# Mutating a minibinder against ribosomal RNA small subunit methyltransferase E

A proline in a short helix marks this site on ribosomal RNA small subunit methyltransferase E. Hydrophobic and charged side chains follow it along the helix, and acidic loops lie nearby. The binder is an 84-residue miniprotein.

Target sequence: MQLFYAPAIDKEQSTFTFDKDESKHIIRVLRKKEGDILFVTNGRGTLFETRISLASDRSCLTDIVGYTDKEQTPFRLHLAVAPTKMNERYEWFLEKATEIGIHEITPIICDHSERKVVKTERFEKIIQSAMKQSLQLHLPQLNEPITLKEFLKQDHQGALYIAHCEDDQTKELLKNKIQPQENYLLLVGPEGDFSPVEIKIALEKGFKPVSLGHTRLRTETAALVACHSFVFANE

Starting binder: MRFLAQPTPDEEAELRALYDAVRAGDITGEAVERAVRRMMERRGLDPDDRRLSWRAQAILVDRLFAPKNDEDFERFLEALRAAQ

A model of the two together, with the target as the first chain:
Amino acid sequence: MQLFYAPAIDKEQSTFTFDKDESKHIIRVLRKKEGDILFVTNGRGTLFETRISLASDRSCLTDIVGYTDKEQTPFRLHLAVAPTKMNERYEWFLEKATEIGIHEITPIICDHSERKVVKTERFEKIIQSAMKQSLQLHLPQLNEPITLKEFLKQDHQGALYIAHCEDDQTKELLKNKIQPQENYLLLVGPEGDFSPVEIKIALEKGFKPVSLGHTRLRTETAALVACHSFVFANE
Amino acid sequence: MRFLAQPTPDEEAELRALYDAVRAGDITGEAVERAVRRMMERRGLDPDDRRLSWRAQAILVDRLFAPKNDEDFERFLEALRAAQ
Repeated sequence: MQLFYAPAIDKEQSTFTFDKDESKHIIRVLRKKEGDILFVTNGRGTLFETRISLASDRSCLTDIVGYTDKEQTPFRLHLAVAPTKMNERYEWFLEKATEIGIHEITPIICDHSERKVVKTERFEKIIQSAMKQSLQLHLPQLNEPITLKEFLKQDHQGALYIAHCEDDQTKELLKNKIQPQENYLLLVGPEGDFSPVEIKIALEKGFKPVSLGHTRLRTETAALVACHSFVFANE
Repeated sequence: MRFLAQPTPDEEAELRALYDAVRAGDITGEAVERAVRRMMERRGLDPDDRRLSWRAQAILVDRLFAPKNDEDFERFLEALRAAQ
């Protein structure tokens, strides 16, 4: 099954027209014709069944013949993850986290971040591609980059965690603290870890310190392990 | 806490500036790290020892956030002056 993504497709309309690039691909590359079925998601949990009524390589017109909604999971997973020095590592994380089913991602700029400026245009494309390839119906929300200091000023609700590598006698393994069916927010720091000031402010804001395992992990690996731990706890 | 013991007048001024930054919500990890580096160097401690430096920074941060008012902070400074 091939899944198309169109954020503007609407349950209240009877027709949907693909844009020029998608239309060219559908007609010229996929060689679809009138009467063929195309599956489209709005990225908000709805799968639309469409039937081609006009096989135009410039403006492929379809009739919306039905739709189904996928129920939202009883939990929401938000990871706030510091950008890695090399974009490839962060992009790998975005791709795999999307396949696993993450709901929200925020790039957080930390005291020890190697890069202080991050562009997200490519990240959006990676997330969309990963959603389609994994046949997911929900597009993860990718927030604009923000400093951790400013992020911590916002009101955050749910189960709040901070993963850091330095010695802390009260740290517990994340997997042992997760309660199912909650909204989760986990902070994952850069390669140089969070600073003591950042940790202190997060703790005062209600974030609980956690460990992701008994070995030191690279940022992108730690983020993915955390992502899996939350999903596994809700199976 | 040896890196904080018996601060010089310059160190006290820096501690007060850091405390003021905490109260204003302007504290940064960089400012704490610089202060800890100077205080460690004066006492012959190696500021490039990452575990020691991190622990020293964590201790200082805890002490800067603990006072509830300026009088609590002054009591903290008095305790440092008396420290061995």

All structures and binding effects described here come from calculation, not experiment.

At the start, the binder's helix 3 lays W54, Q57 and V61 against that proline, target P196, and continues along the target helix with D62 and F65. Binder V32 rests on target V197, while the backbones of binder G25 and G29 hydrogen-bond to target K149 and D111. Mutations are always in the binder, and each variant is compared with its parent, the best design so far.

1. A58->G removes a helix 3 methyl group that only grazes target P196. In the prediction, the mutant looks like a wash, and the parent stays. Glycine keeps the same faint contact, which suggests that the methyl contributes little.

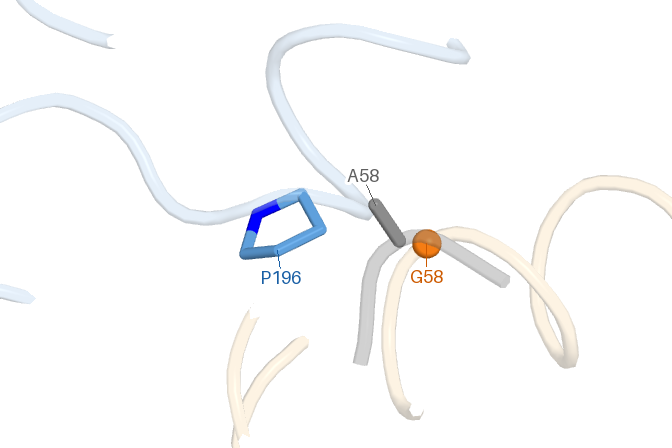
A58->G beside target P196, with the old side chain in gray, the new one in orange and the target's residues in blue. Throughout, dashed lines are the polar contacts of just the one model drawn; a bond that most other predictions lack is treated as absent in the text.

2. Q57->I replaces a helix 3 glutamine that lies against target P196. The mutation is predicted to weaken binding and is dropped. No reliable bound structure emerges, but isoleucine branches close to the backbone and may fit beside the proline ring less easily than flexible glutamine.

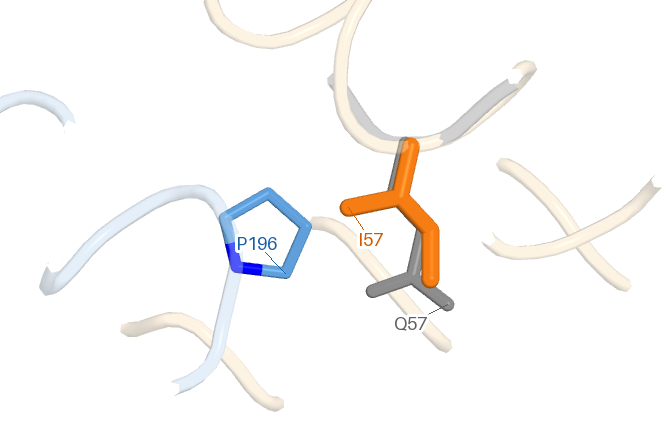
Q57->I near target P196, with the variant overlaid on the parent's pose.

3. D10->E lengthens an acidic side chain in helix 1 that has no lasting contact with the target. Carrying it, the modelled complex appears more stable, and this variant becomes the parent. E10 also stays clear of the target, so contacts do not explain the gain. Glutamate's greater preference for helices is one possible reason.

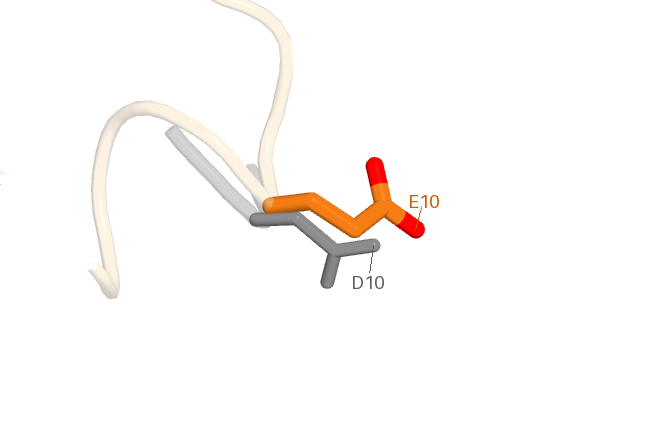
D10->E, with no target residue near enough to be drawn.

4. I27->F puts an aromatic ring in the loop before helix 2, where isoleucine brushes target K149 and V197. Relative to the parent, predicted binding deteriorates sharply, and I27 is kept. The variant cannot be placed on the target with confidence. The ring may be too large for the space, or may disturb the loop itself.

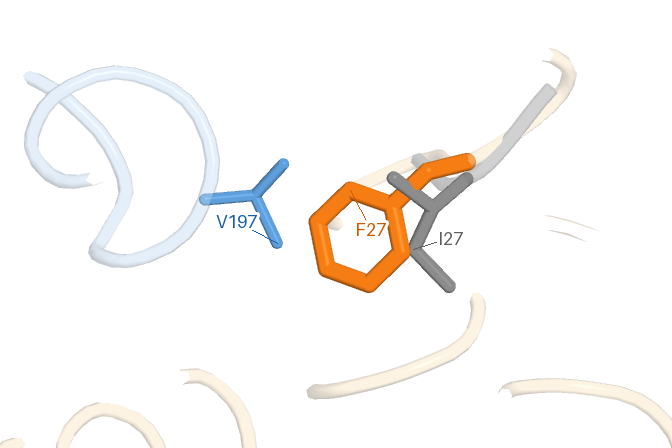
I27->F near target V197, with the variant overlaid on the parent's pose.

5. V32->P changes the helix 2 residue that rests on target V197. By the calculation, this variant may well bind less tightly than the parent, and it is set aside. Proline still meets V197, so the cost may lie in the backbone, where it cannot donate a helical hydrogen bond.

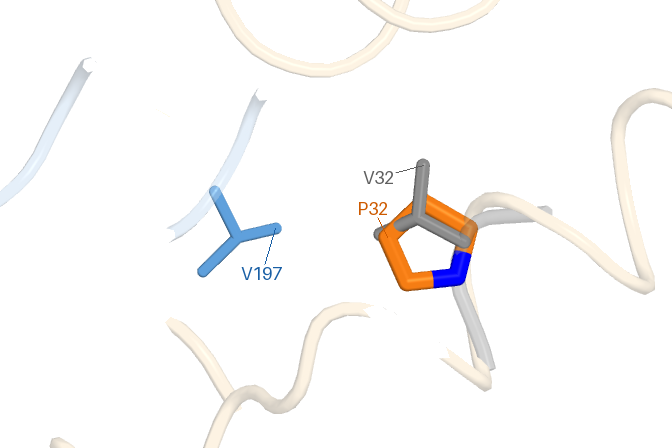
V32->P beside target V197.

6. I27->K, R51->H, A58->G and V61->E are made together. I27 lightly touches target K149 and V197, R51 grazes D167, A58 grazes P196, and V61 sits against P196, V197 and K200. This binder is expected to attach far less firmly, and all four mutations are discarded. No dependable pose is found. A58->G was neutral in variant 1, so suspicion falls on the others, particularly the charge placed on a largely nonpolar patch at position 61.

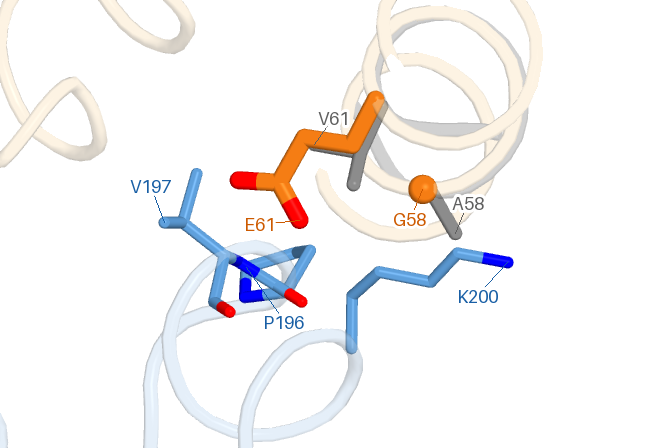
V61->E and A58->G with target P196, V197 and K200, overlaid on the parent's pose.

7. T28->Y enlarges a loop residue that just reaches target V197. The mutant looks like a step backward in the prediction, so threonine stays. The tyrosine lies against target K149, while binder F65 loses its contact with target E204. A large side chain here may nudge the binder out of its seat, though the contacts do not settle the cause.

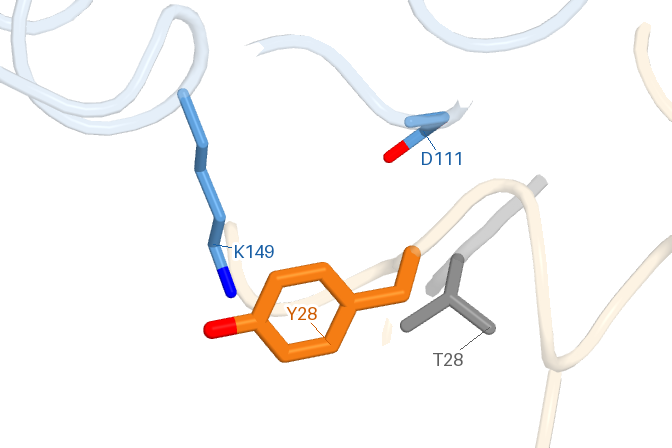
T28->Y with target D111 and K149.

8. F65->A removes the helix 3 ring that, in this parent, covers target K200 and E204. The mutation is predicted to weaken binding greatly and is not kept. The bound arrangement becomes uncertain. Lysine and glutamate have nonpolar stems beneath their charged tips, and alanine is probably too short to cover them as phenylalanine does.

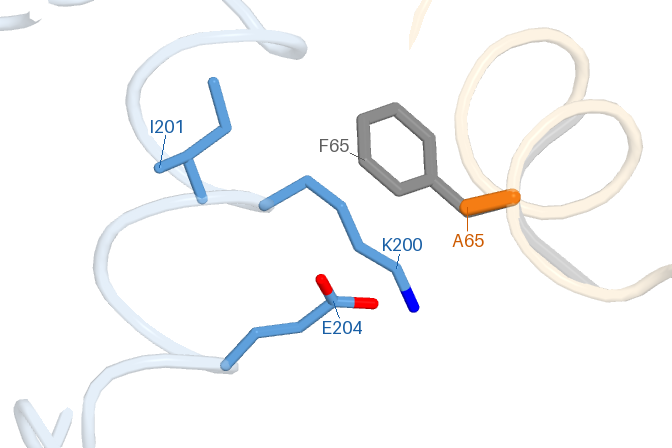
F65->A with target K200, I201 and E204, overlaid on the parent's pose.

9. V61->Y replaces the valine nestled among target P196, V197 and K200. The computed complex appears much less stable than the parent's, and V61 remains. No convincing pose results. Valine probably fills the available room, so that a tyrosine would hold the two helices apart.

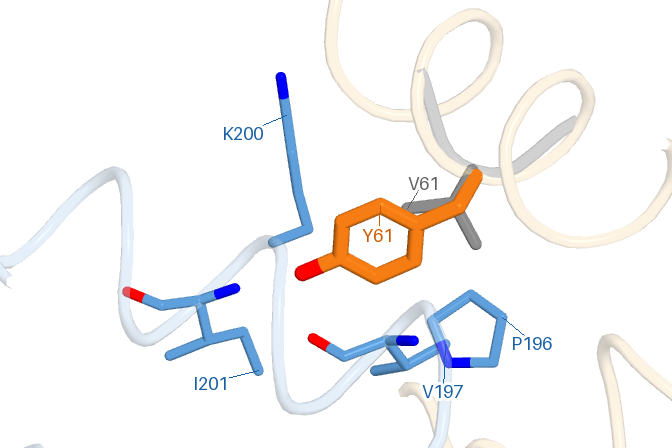
V61->Y with target P196, V197, K200 and I201, overlaid on the parent's pose.

10. A58->K puts a long, positive side chain where alanine skims target P196. Predicted binding improves, and this variant is the new parent. K58 lightly touches both P196 and target D167, and the gain comes even though binder F65 slips off target E204. No salt bridge appears at position 58, but a general attraction to the acidic loop bearing E166 and D167 is plausible.

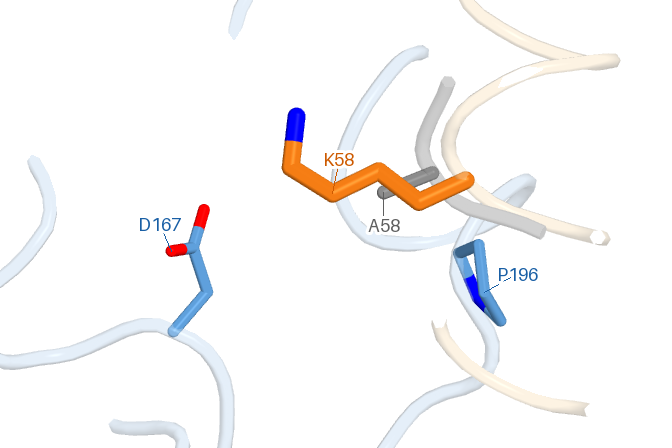
A58->K with target D167 and P196.

11. W54->H, Q57->L and V61->Y alter three helix 3 residues that surround target P196. W54 also covers target E166, D167 and I199, and V61 meets V197 and K200. The variant is modelled as binding far less tightly and is abandoned. It has no trustworthy pose. V61->Y was very damaging alone and could account for this, so little can be learned about the other two mutations.

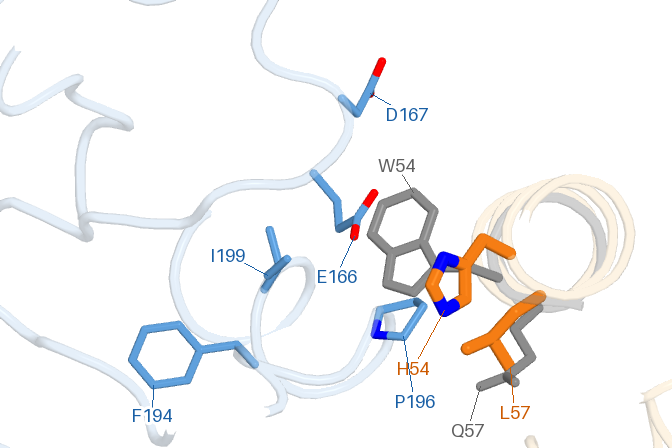
W54->H and Q57->L with target E166, D167, F194, P196 and I199, overlaid on the parent's pose.

12. E30->L and A35->F change helix 2 residues that make no steady target contact, while W54->R replaces the tryptophan spread over target E166, D167, P196 and I199. With these, the binder is expected to attach more firmly, and all three are carried forward.

R54 still lies along E166 and P196, but it also forms salt bridges with target E166 and D193 and a hydrogen bond to the backbone of F194. L30 meets target D111, and F35 stays out of contact. Elsewhere, binder G25 regains its bond to K149, I27 settles on V197, and F65 returns to E204. Arginine seems well suited to this spot, with a stem for the proline and a positive tip for the acids, but its share of the gain is not isolated.

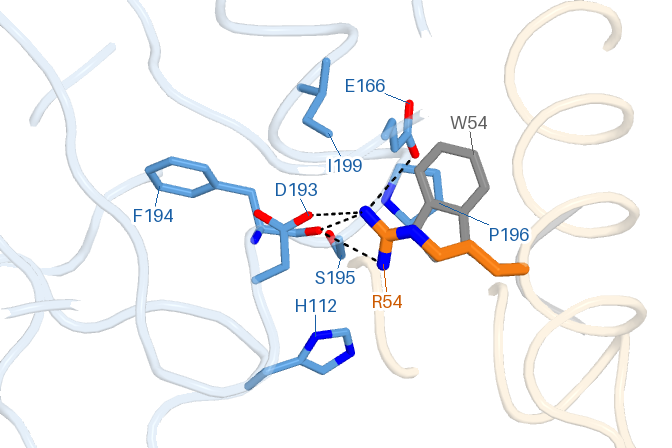
W54->R with target H112, E166, D193, F194, S195, P196 and I199.

13. L15->F, L30->A and V61->Y come next. L15 in helix 1 is out of contact, L30 leans on target D111, and V61 occupies its patch on P196, V197 and K200. In the prediction, the mutant looks like a long step backward, and the parent stands. Its placement on the target is unresolved. Tyrosine at 61 is again the likeliest cause, masking any effect of the other mutations.

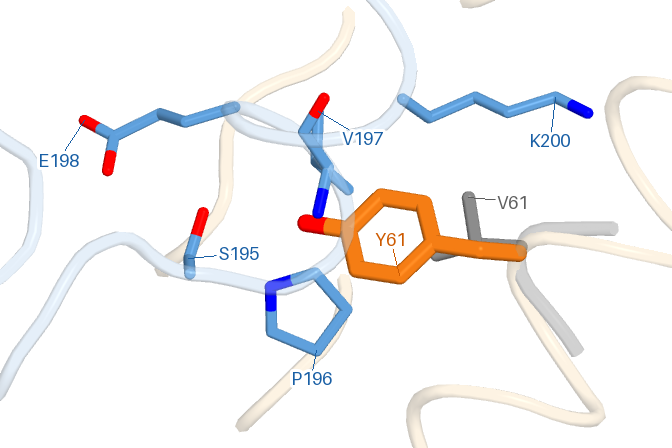
V61->Y with target S195, P196, V197, E198 and K200, overlaid on the parent's pose.

14. D26->A removes a loop aspartate that forms a salt bridge with target K149. It is joined by L30->F, at the contact with target D111, and K58->F, where lysine now brushes target E166 and P196. The combination is predicted to weaken binding and is not adopted.

F30 keeps the D111 contact, and F58 fits against E166, P196 and I199. However, A26 only grazes K149, binder E33 loses a hydrogen bond to target H112, and F65 leaves E204. The lost polar interactions may outweigh the added packing.

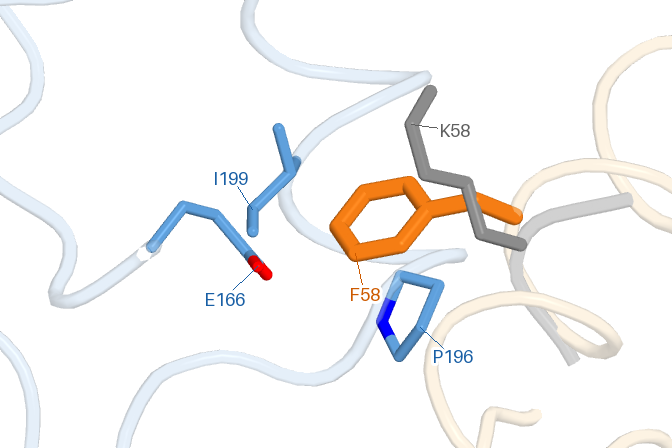
K58->F with target E166, P196 and I199.

15. F3->Y and P67->Q in loops, and E74->R in helix 4, change residues with no steady target contact. They accompany K58->H, at the light contact with target E166 and P196. The modelled complex appears more stable, and this variant becomes the parent.

H58 sits against E166, P196 and I199, as phenylalanine did, and also hydrogen-bonds to E166. A small polar ring plausibly suits this border between nonpolar and acidic surfaces. The other three residues remain out of contact, though they could contribute through the binder's fold or charge.

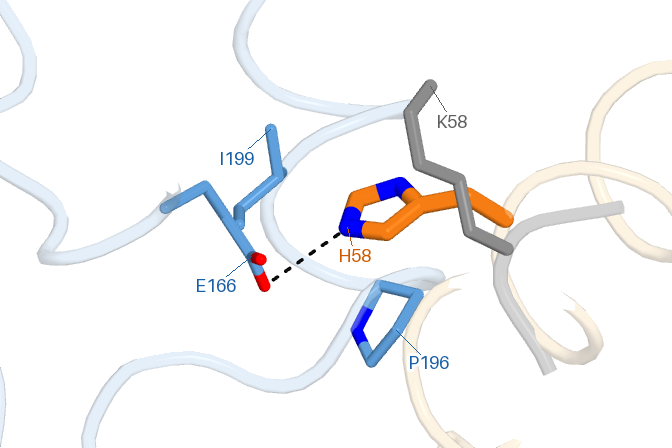
K58->H with target E166, P196 and I199.

16. E33->T shortens the helix 2 residue that hydrogen-bonds to target H112. With it come R50->H, where arginine skims target G192, and F65->W, where phenylalanine covers target K200, I201 and E204. Predicted binding deteriorates severely, and none of the three is kept.

The binder shifts on the target, and neither T33 nor H50 holds a contact. W65 stays on K200 and hydrogen-bonds to E204, but no longer covers I201. The bulkier ring, the loss of the H112 bond, or both may be responsible.

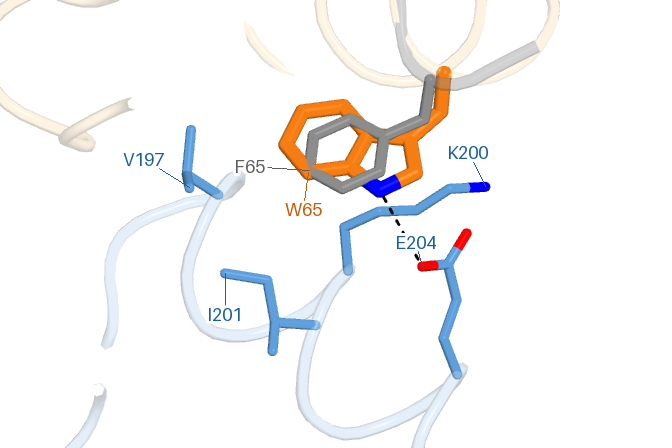
F65->W with target V197, K200, I201 and E204.

17. I27->Y, G29->Y, R54->M and H58->E are combined. I27 rests on target V197, and the G29 backbone bonds to D111. R54 pairs with E166 and D193, and H58 bonds to E166. The calculation suggests that this variant binds far less tightly, so the parent is retained. No credible pose is obtained. Methionine cannot form salt bridges, glutamate would face an acidic loop, and the tyrosines may crowd the start of helix 2, but these effects cannot be separated.

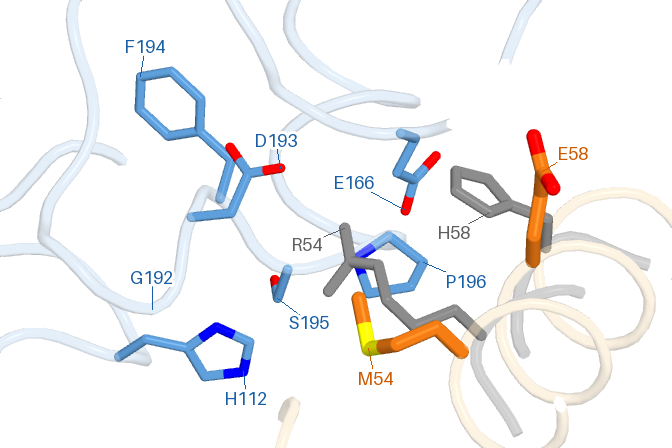
R54->M and H58->E with target H112, E166, G192, D193, F194, S195 and P196.

The best design overall is variant 15, which has a confidently modelled interface and is predicted to bind far better than the starting binder. It carries F3->Y, D10->E, E30->L, A35->F, W54->R, A58->H, P67->Q and E74->R.

Final binder: MRYLAQPTPEEEAELRALYDAVRAGDITGLAVERFVRRMMERRGLDPDDRRLSRRAQHILVDRLFAQKNDEDFRRFLEALRAAQ

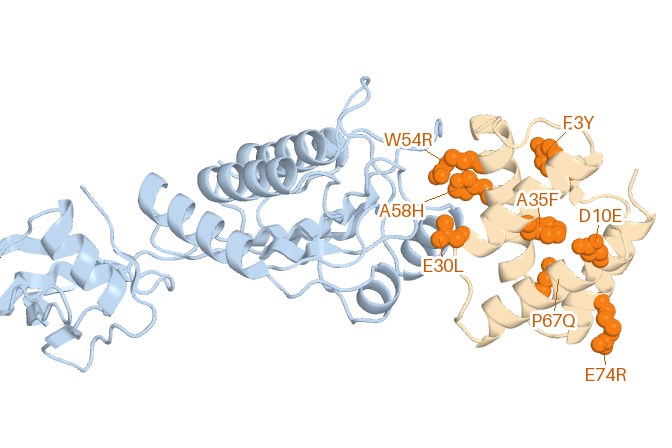
The final complex, with the target in pale blue, the binder in pale orange and the side chains that differ from the start as orange spheres.

For this target, the predictions favor a binder helix that fits closely over P196, V197, K200 and I201. On the binder, that means a compact nonpolar valine at 61, phenylalanine at 65 and glutamine at 57, with D62 pairing with target K200. Toward the target's acidic loops, they favor positive or hydrogen-bonding side chains: R54 for E166 and D193, H58 for E166, and R51 for D167. The support for these residues comes from modelled contacts and combined mutations.

Around helix 2, the favored designs keep I27 and V32 on target V197, E33 bonded to H112, and the G25 and G29 backbones bonded to K149 and D111. The predictions argue against aromatic bulk at 27, 28 or 61, proline at 32, isoleucine at 57 and alanine at 65. Less directly, they also discourage acidic side chains at 58 and 61.